# Mutating a minibinder against DecR

The target is the DNA-binding transcriptional activator DecR from Alphaproteobacteria.

Target sequence: MSDEIVTYDDYDRAILQQMQRNSAQALEELSEAVHLSRNAVWRRVKRLQDSVLLKARVALLDAQKIGLGLTVFVSISVRSHSKDWADQFTKVIRSLPQVQAAYRTSGHQDYLIKARVRDVQAYDDLYLRLISRIELADVSASFVTEELKDTTELPLP

Starting binder: SKEKIPLNKEGQREVKKIIEALLRMIKAEKDRKKKQELVDTLINILLTYDVPRKDTALAIQGFVNLGFGVEVHRDLKTGHLKKIHVEIRN

Predicted structure:
Amino acid sequence: MSDEIVTYDDYDRAILQQMQRNSAQALEELSEAVHLSRNAVWRRVKRLQDSVLLKARVALLDAQKIGLGLTVFVSISVRSHSKDWADQFTKVIRSLPQVQAAYRTSGHQDYLIKARVRDVQAYDDLYLRLISRIELADVSASFVTEELKDTTELPLP
Amino acid sequence: SKEKIPLNKEGQREVKKIIEALLRMIKAEKDRKKKQELVDTLINILLTYDVPRKDTALAIQGFVNLGFGVEVHRDLKTGHLKKIHVEIRN
Repeated sequence: MSDEIVTYDDYDRAILQQMQRNSAQALEELSEAVHLSRNAVWRRVKRLQDSVLLKARVALLDAQKIGLGLTVFVSISVRSHSKDWADQFTKVIRSLPQVQAAYRTSGHQDYLIKARVRDVQAYDDLYLRLISRIELADVSASFVTEELKDTTELPLP
Repeated sequence: SKEKIPLNKEGQREVKKIIEALLRMIKAEKDRKKKQELVDTLINILLTYDVPRKDTALAIQGFVNLGFGVEVHRDLKTGHLKKIHVEIRN
């Protein structure tokens, strides 16, 4: 059931739009913004949570203000994708808190990782930990100099 | 992988000074062509010599601080900088 598309109406859409921008908004404010009673909003939010469409409410931090001002994209290639290798890769990636995202991609590279670190030296330290724990064929890193857009907000179709 | 020219301790100290001086010169240079020549010189040093990892990171950090596009590859067998692409911006 986790892969099933969840249906939502225009009121659900308005609630989700508000909550994606500020999920700590007071229920009274949210109710006024979407033109529903507090009870109606509460019931809709609960249903959206129960359906796992609304999967989490989290705080977002400014990475620069906590000293993690360097974003690095790491492209990775491997020689083989055995199950044992893939299990170890996943384990290693999940153990590295500096890694914010990791994706298996199509194309010339096999994986793309997003990391947030303090500086290039901190990335070098992360790189050494990565290659010490998993066999790779090639690793390249691109350092972000300007963040143009990085949002968690999804457009509701 | 290509072997890099080894450095003794004095050479390591000297290459650090050279990297720092080149980064200052790159920052100060207003002529785009001369700036590119300085960047190419620093890249050649990083690819030619067995520069300590922390000093290689210093050079890369310098390029990033200047707002340049930077992409790096390391040789997984030796750990040495294998390839670096630097695009001057601004």

All structures and binding effects here are computed predictions, with no experimental test behind them.

## The third helix and first strand

Round 1 makes R53L and F68L in the binder. Arg53 forms a salt bridge with target Asp124 and touches Leu128, while Phe68 grazes target Thr145. The model finds binding about equally likely, so the starting design remains the current lead. Leu53 loses the bridge, but a new hydrogen bond from binder Arg89 to target Thr145 may compensate.

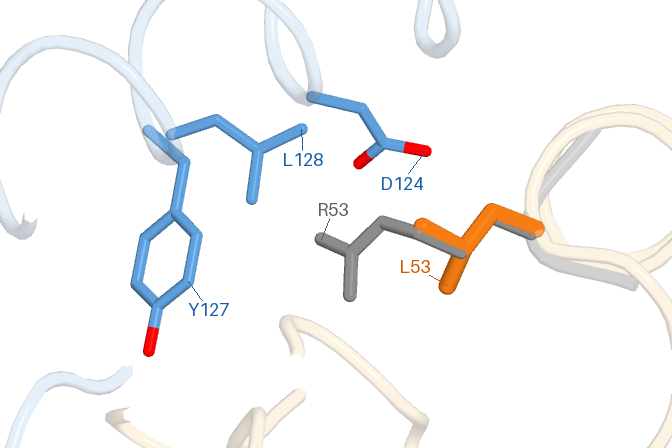
R53L, with the old side chain gray, the new one orange, and target Asp124, Tyr127 and Leu128 blue. Throughout, dashed lines are the polar contacts of just the one model drawn; the text counts only contacts that most of the models share.

Round 2 tries V72S and R74N. Val72 touches target Ala141 and Phe143, while Arg74 bridges to target Asp124 and rests against Tyr127. The pair is expected to make little difference and is dropped. Ser72 keeps a backbone hydrogen bond to Ala141 and Asn74 still meets Tyr127, suggesting that this salt bridge is dispensable.

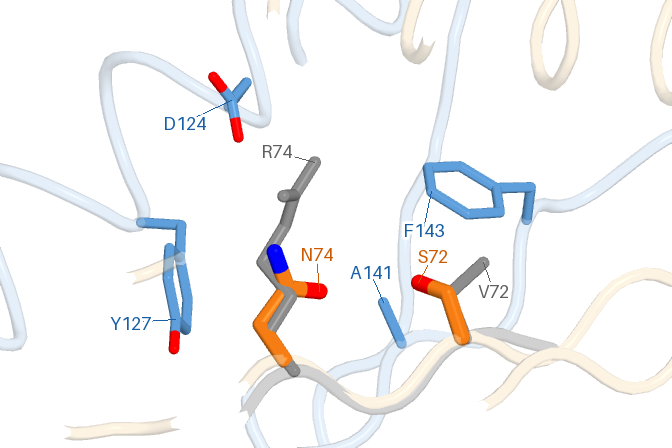
V72S and R74N beside target Asp124, Tyr127, Ala141 and Phe143.

## The loops

Round 3 introduces G79H and R89P. Gly79 has no steady partner, and Arg89 only brushes target Thr145. By the model, this variant is more likely to bind, and it becomes the current lead. His79 reaches target Leu128 and Ile131, while Pro89 makes no lasting contact. Covering those hydrophobic side chains plausibly helps, though neither mutation is tested alone.

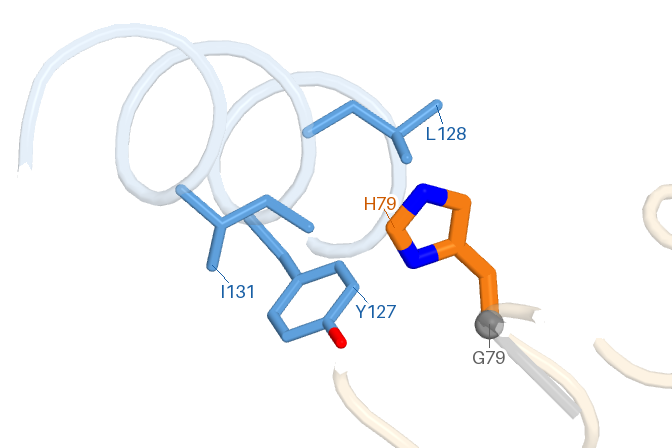
G79H with target Tyr127, Leu128 and Ile131.

## Around target Val120 and the paired strands

Round 4 combines Q61R and E71F. Gln61 hydrogen-bonds to the backbone of target Val120, and Glu71 skims target residues 140–142. The pair is expected to hurt greatly and is discarded. Phe71 meets target Ser140, while Arg61 touches Val120 without the hydrogen bond, a possible source of the loss.

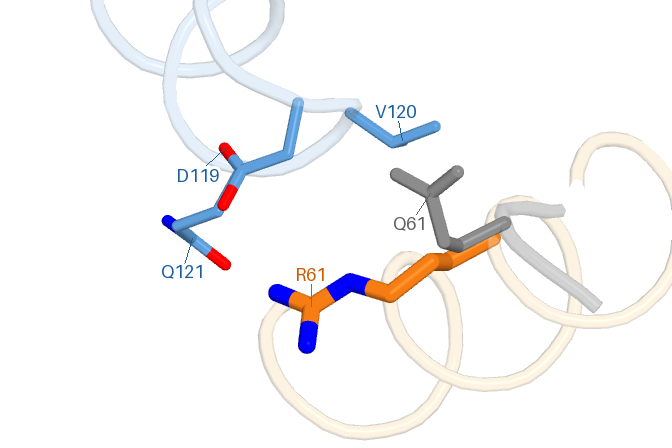
Q61R near target Asp119, Val120 and Gln121.

Round 5 makes A59G and V72I. Ala59 has no stable target contact, while Val72 lies against target Ala141 and Phe143. The mutations are expected to help, and both join the current lead. Ile72 retains the backbone bond and the Phe143 contact, and binder His79 gains packing and a hydrogen bond with target Tyr127. A subtly better fit may explain the gain, but Gly59 could also contribute.

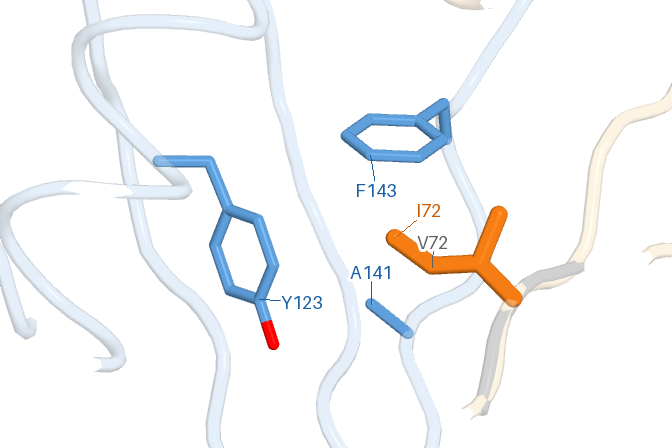
V72I with target Tyr123, Ala141 and Phe143.

Round 6 pairs Q61W with V70Q. Gln61 bonds to the target's Val120 backbone, while Val70 both touches target Phe143 and pairs with its backbone. The model makes this variant far less likely to bind, and it is dropped. Trp61 reaches target Leu70 and Gln70 still touches Phe143, but both hydrogen bonds disappear. Extra surface contact apparently cannot replace them.

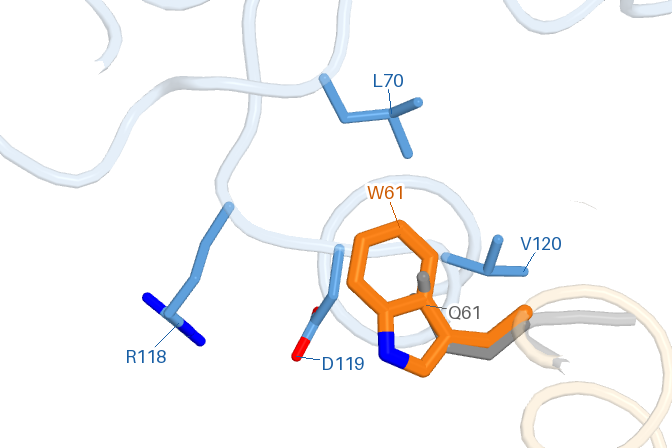
Q61W among target Leu70, Arg118, Asp119 and Val120.

Round 7 tests Q61Y and G69S. Besides its hydrogen bond, Gln61 lies against target Asp119 and Val120; Gly69 grazes target Thr145. These changes are expected to hurt, so the current lead stands. Ser69 has no steady contact, and Tyr61 bonds to the backbone of target Arg118 instead of Val120, perhaps a poorer anchor.

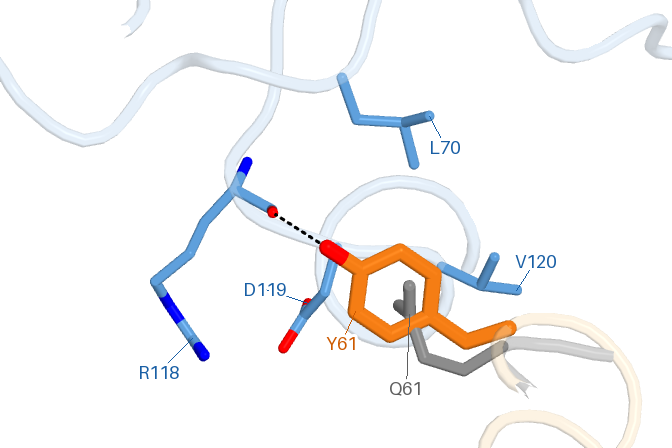
Q61Y among target Leu70, Arg118, Asp119 and Val120.

Round 8 brings T56V and R74A. Thr56 lacks a regular target partner, while Arg74 engages target Asp124 and Tyr127. Binding is more likely by the model, and both mutations carry forward. Ala74 gives up the salt bridge, keeps Tyr127 and adds a backbone hydrogen bond with target Val139. A small side chain may let the strands pair further, although Val56 could help indirectly despite making no steady contact.

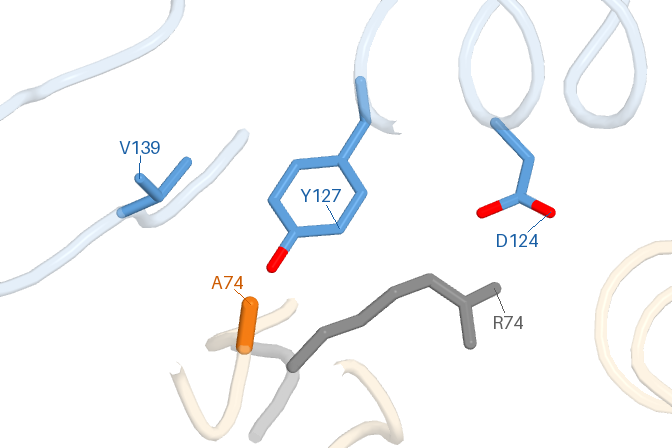
R74A beside target Asp124, Tyr127 and Val139.

Round 9 applies I60Q and Q61Y. Ile60 touches target Val120 and Phe143, next to Gln61 and its bond to Val120. The pair is expected to hurt severely and is rejected. The model cannot place this binder reliably, so its contacts are unknown. A polar amide at position 60 may suit the hydrophobic patch poorly, compounding the loss of Gln61.

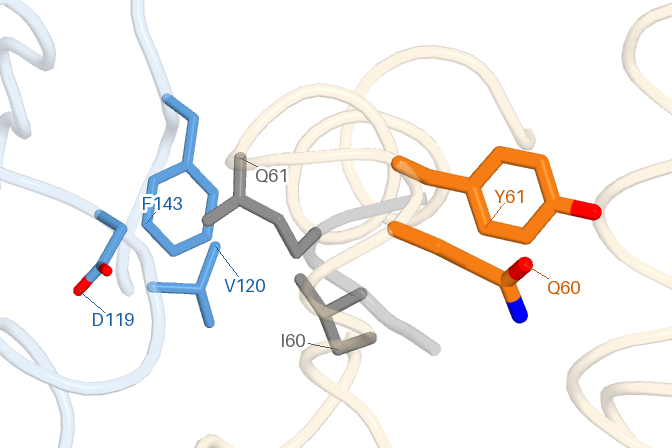
I60Q and Q61Y laid onto the earlier design's pose, with target Asp119, Val120 and Phe143.

## Around target Asp124 and the nearby binder loop

Round 10 makes A57D and F68H. Ala57 sits against target Val120 and Gln121, and Phe68 brushes target Thr145. By the model, the variant is less likely to bind, and it is set aside. His68 stays peripheral, whereas Asp57 puts a negative charge beside target Asp124, making repulsion a likely cause.

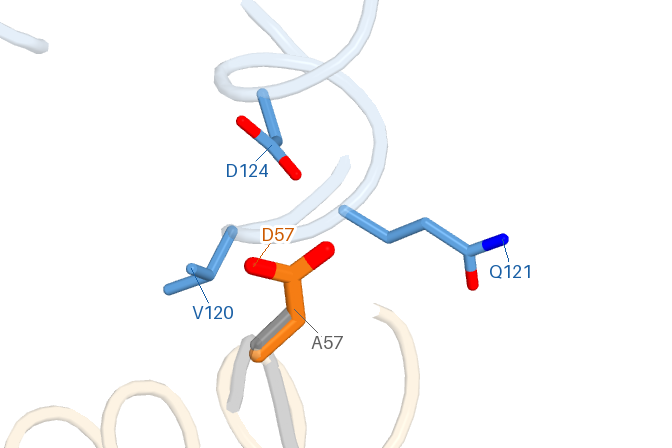
A57D with target Val120, Gln121 and Asp124.

Round 11 tries K54R and L76H. Lys54 just reaches target Gln121, while Leu76 lies along target residues 136–139. Predicted binding is essentially unchanged, and neither mutation is kept. Arg54 remains marginal. His76 keeps the Ala137 contact and hydrogen-bonds to target Arg79, possibly offsetting lost packing.

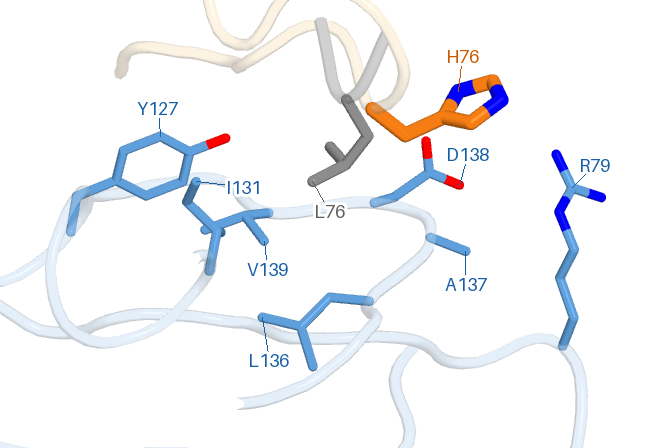
L76H near target Arg79, Tyr127, Ile131 and residues 136–139.

Round 12 combines Q61W and I72W. Gln61 holds the target's Val120 backbone, and Ile72 now nestles among target Tyr123, Ala141 and Phe143. Binding becomes much less likely by the model, so the current lead stays. Trp72 spreads to target Val120 and Asp124, and Trp61 again lacks the hydrogen bond. That loss, crowding by the large rings, or both could be responsible.

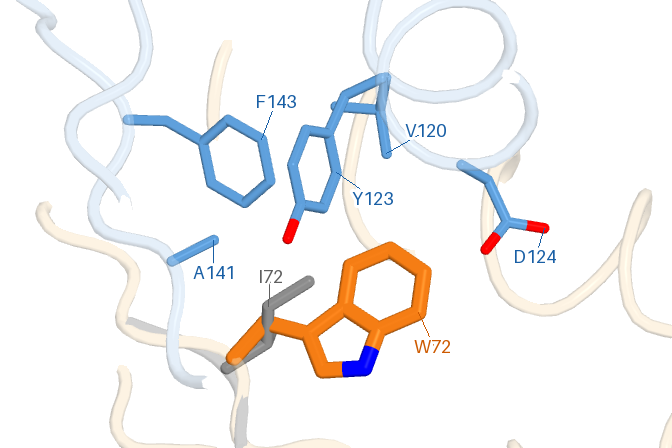
I72W with target Val120, Tyr123, Asp124, Ala141 and Phe143.

Round 13 tests E71L and L76F. Glu71 skims target residues 140–142, and Leu76 covers 136–139. The pair is expected neither to help nor to hurt and is not adopted. Leu71 meets target Ser142, while Phe76 touches target Arg79 and Ala137, apparently an even trade of contacts.

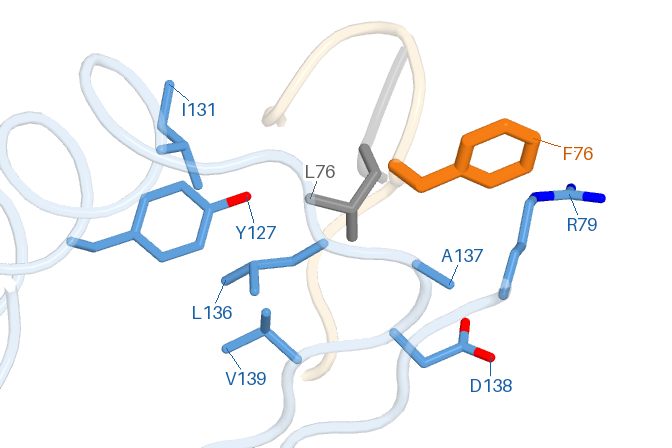
L76F near target Arg79, Tyr127, Ile131 and residues 136–139.

Round 14 makes R53L and K54I. Arg53 bridges to target Asp124, and Lys54 grazes target Gln121. Together the mutations are expected to hurt badly, and both are dropped. Ile54 leans on Gln121, but the bridge disappears, as does the bond from binder His79 to target Tyr127. R53L is tolerated in round 1, so the bridge may matter more once binder Arg74 is gone, or Ile54 may be at fault.

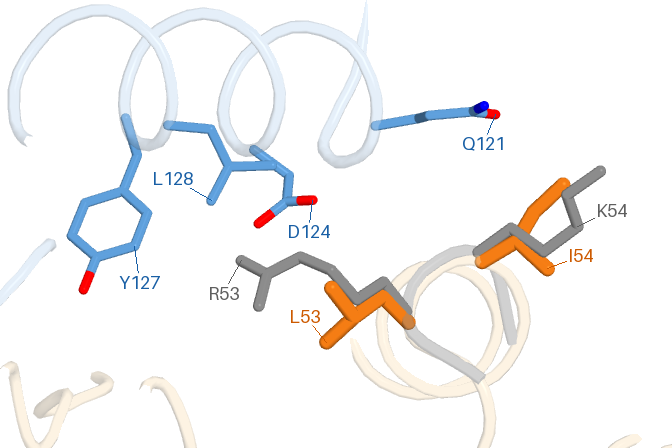
R53L and K54I beside target Gln121, Asp124, Tyr127 and Leu128.

Round 15 pairs R53F with L76I. Arg53 engages target Asp124 and Leu128, and Leu76 lines target residues 136–139. This variant is less likely to bind, by the model, and is not kept. Ile76 shifts toward target Ile131, Phe53 meets Asp124 without balancing its charge, and binder Ala57 loses its contacts. The missing salt bridge may again contribute.

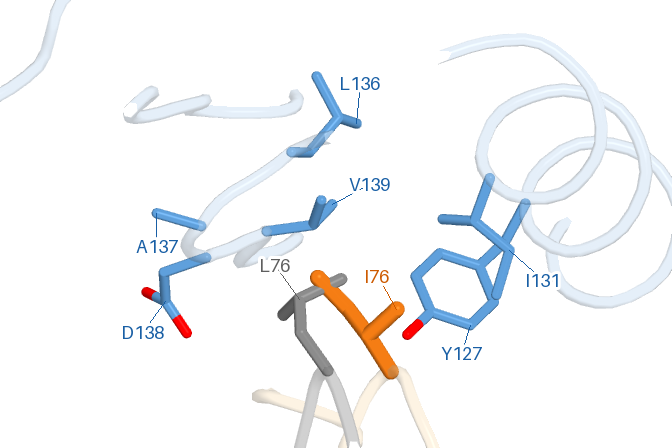
L76I with target Tyr127, Ile131 and residues 136–139.

## The whole interface

The best design comes from round 8 and carries T56V, A59G, V72I, R74A, G79H and R89P. By the model, it is far more likely to bind than the start, and its interface is confidently predicted.

Final binder: SKEKIPLNKEGQREVKKIIEALLRMIKAEKDRKKKQELVDTLINILLTYDVPRKDVALGIQGFVNLGFGVEIHADLKTHHLKKIHVEIPN

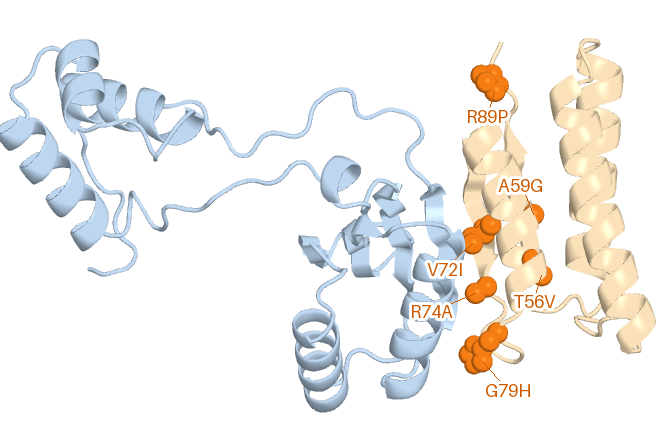
The final complex, with the target pale blue, the binder pale orange and side chains that differ from the start as orange spheres.

The predictions favor a binder strand whose Val70, Ile72 and Ala74 pair with the backbones of target Phe143, Ala141 and Val139, with a medium hydrophobic side chain at 72 and a small one at 74. On the binder helix, they favor nonpolar Ile60 and Val64 over target Phe143, Gln61 bonded to the target's Val120 backbone, a small uncharged residue at 57, and positive Arg53 facing target Asp124. In the binder loop, His79 covers target Tyr127 and Ile131, while position 76 tolerates some variety.

They disfavor bulky replacements for Gln61, glutamine at 60 or 70, tryptophan at 72, an acid beside target Asp124, and leaving Asp124 without a positive partner. Because every round changes two residues, each of these preferences remains an inference.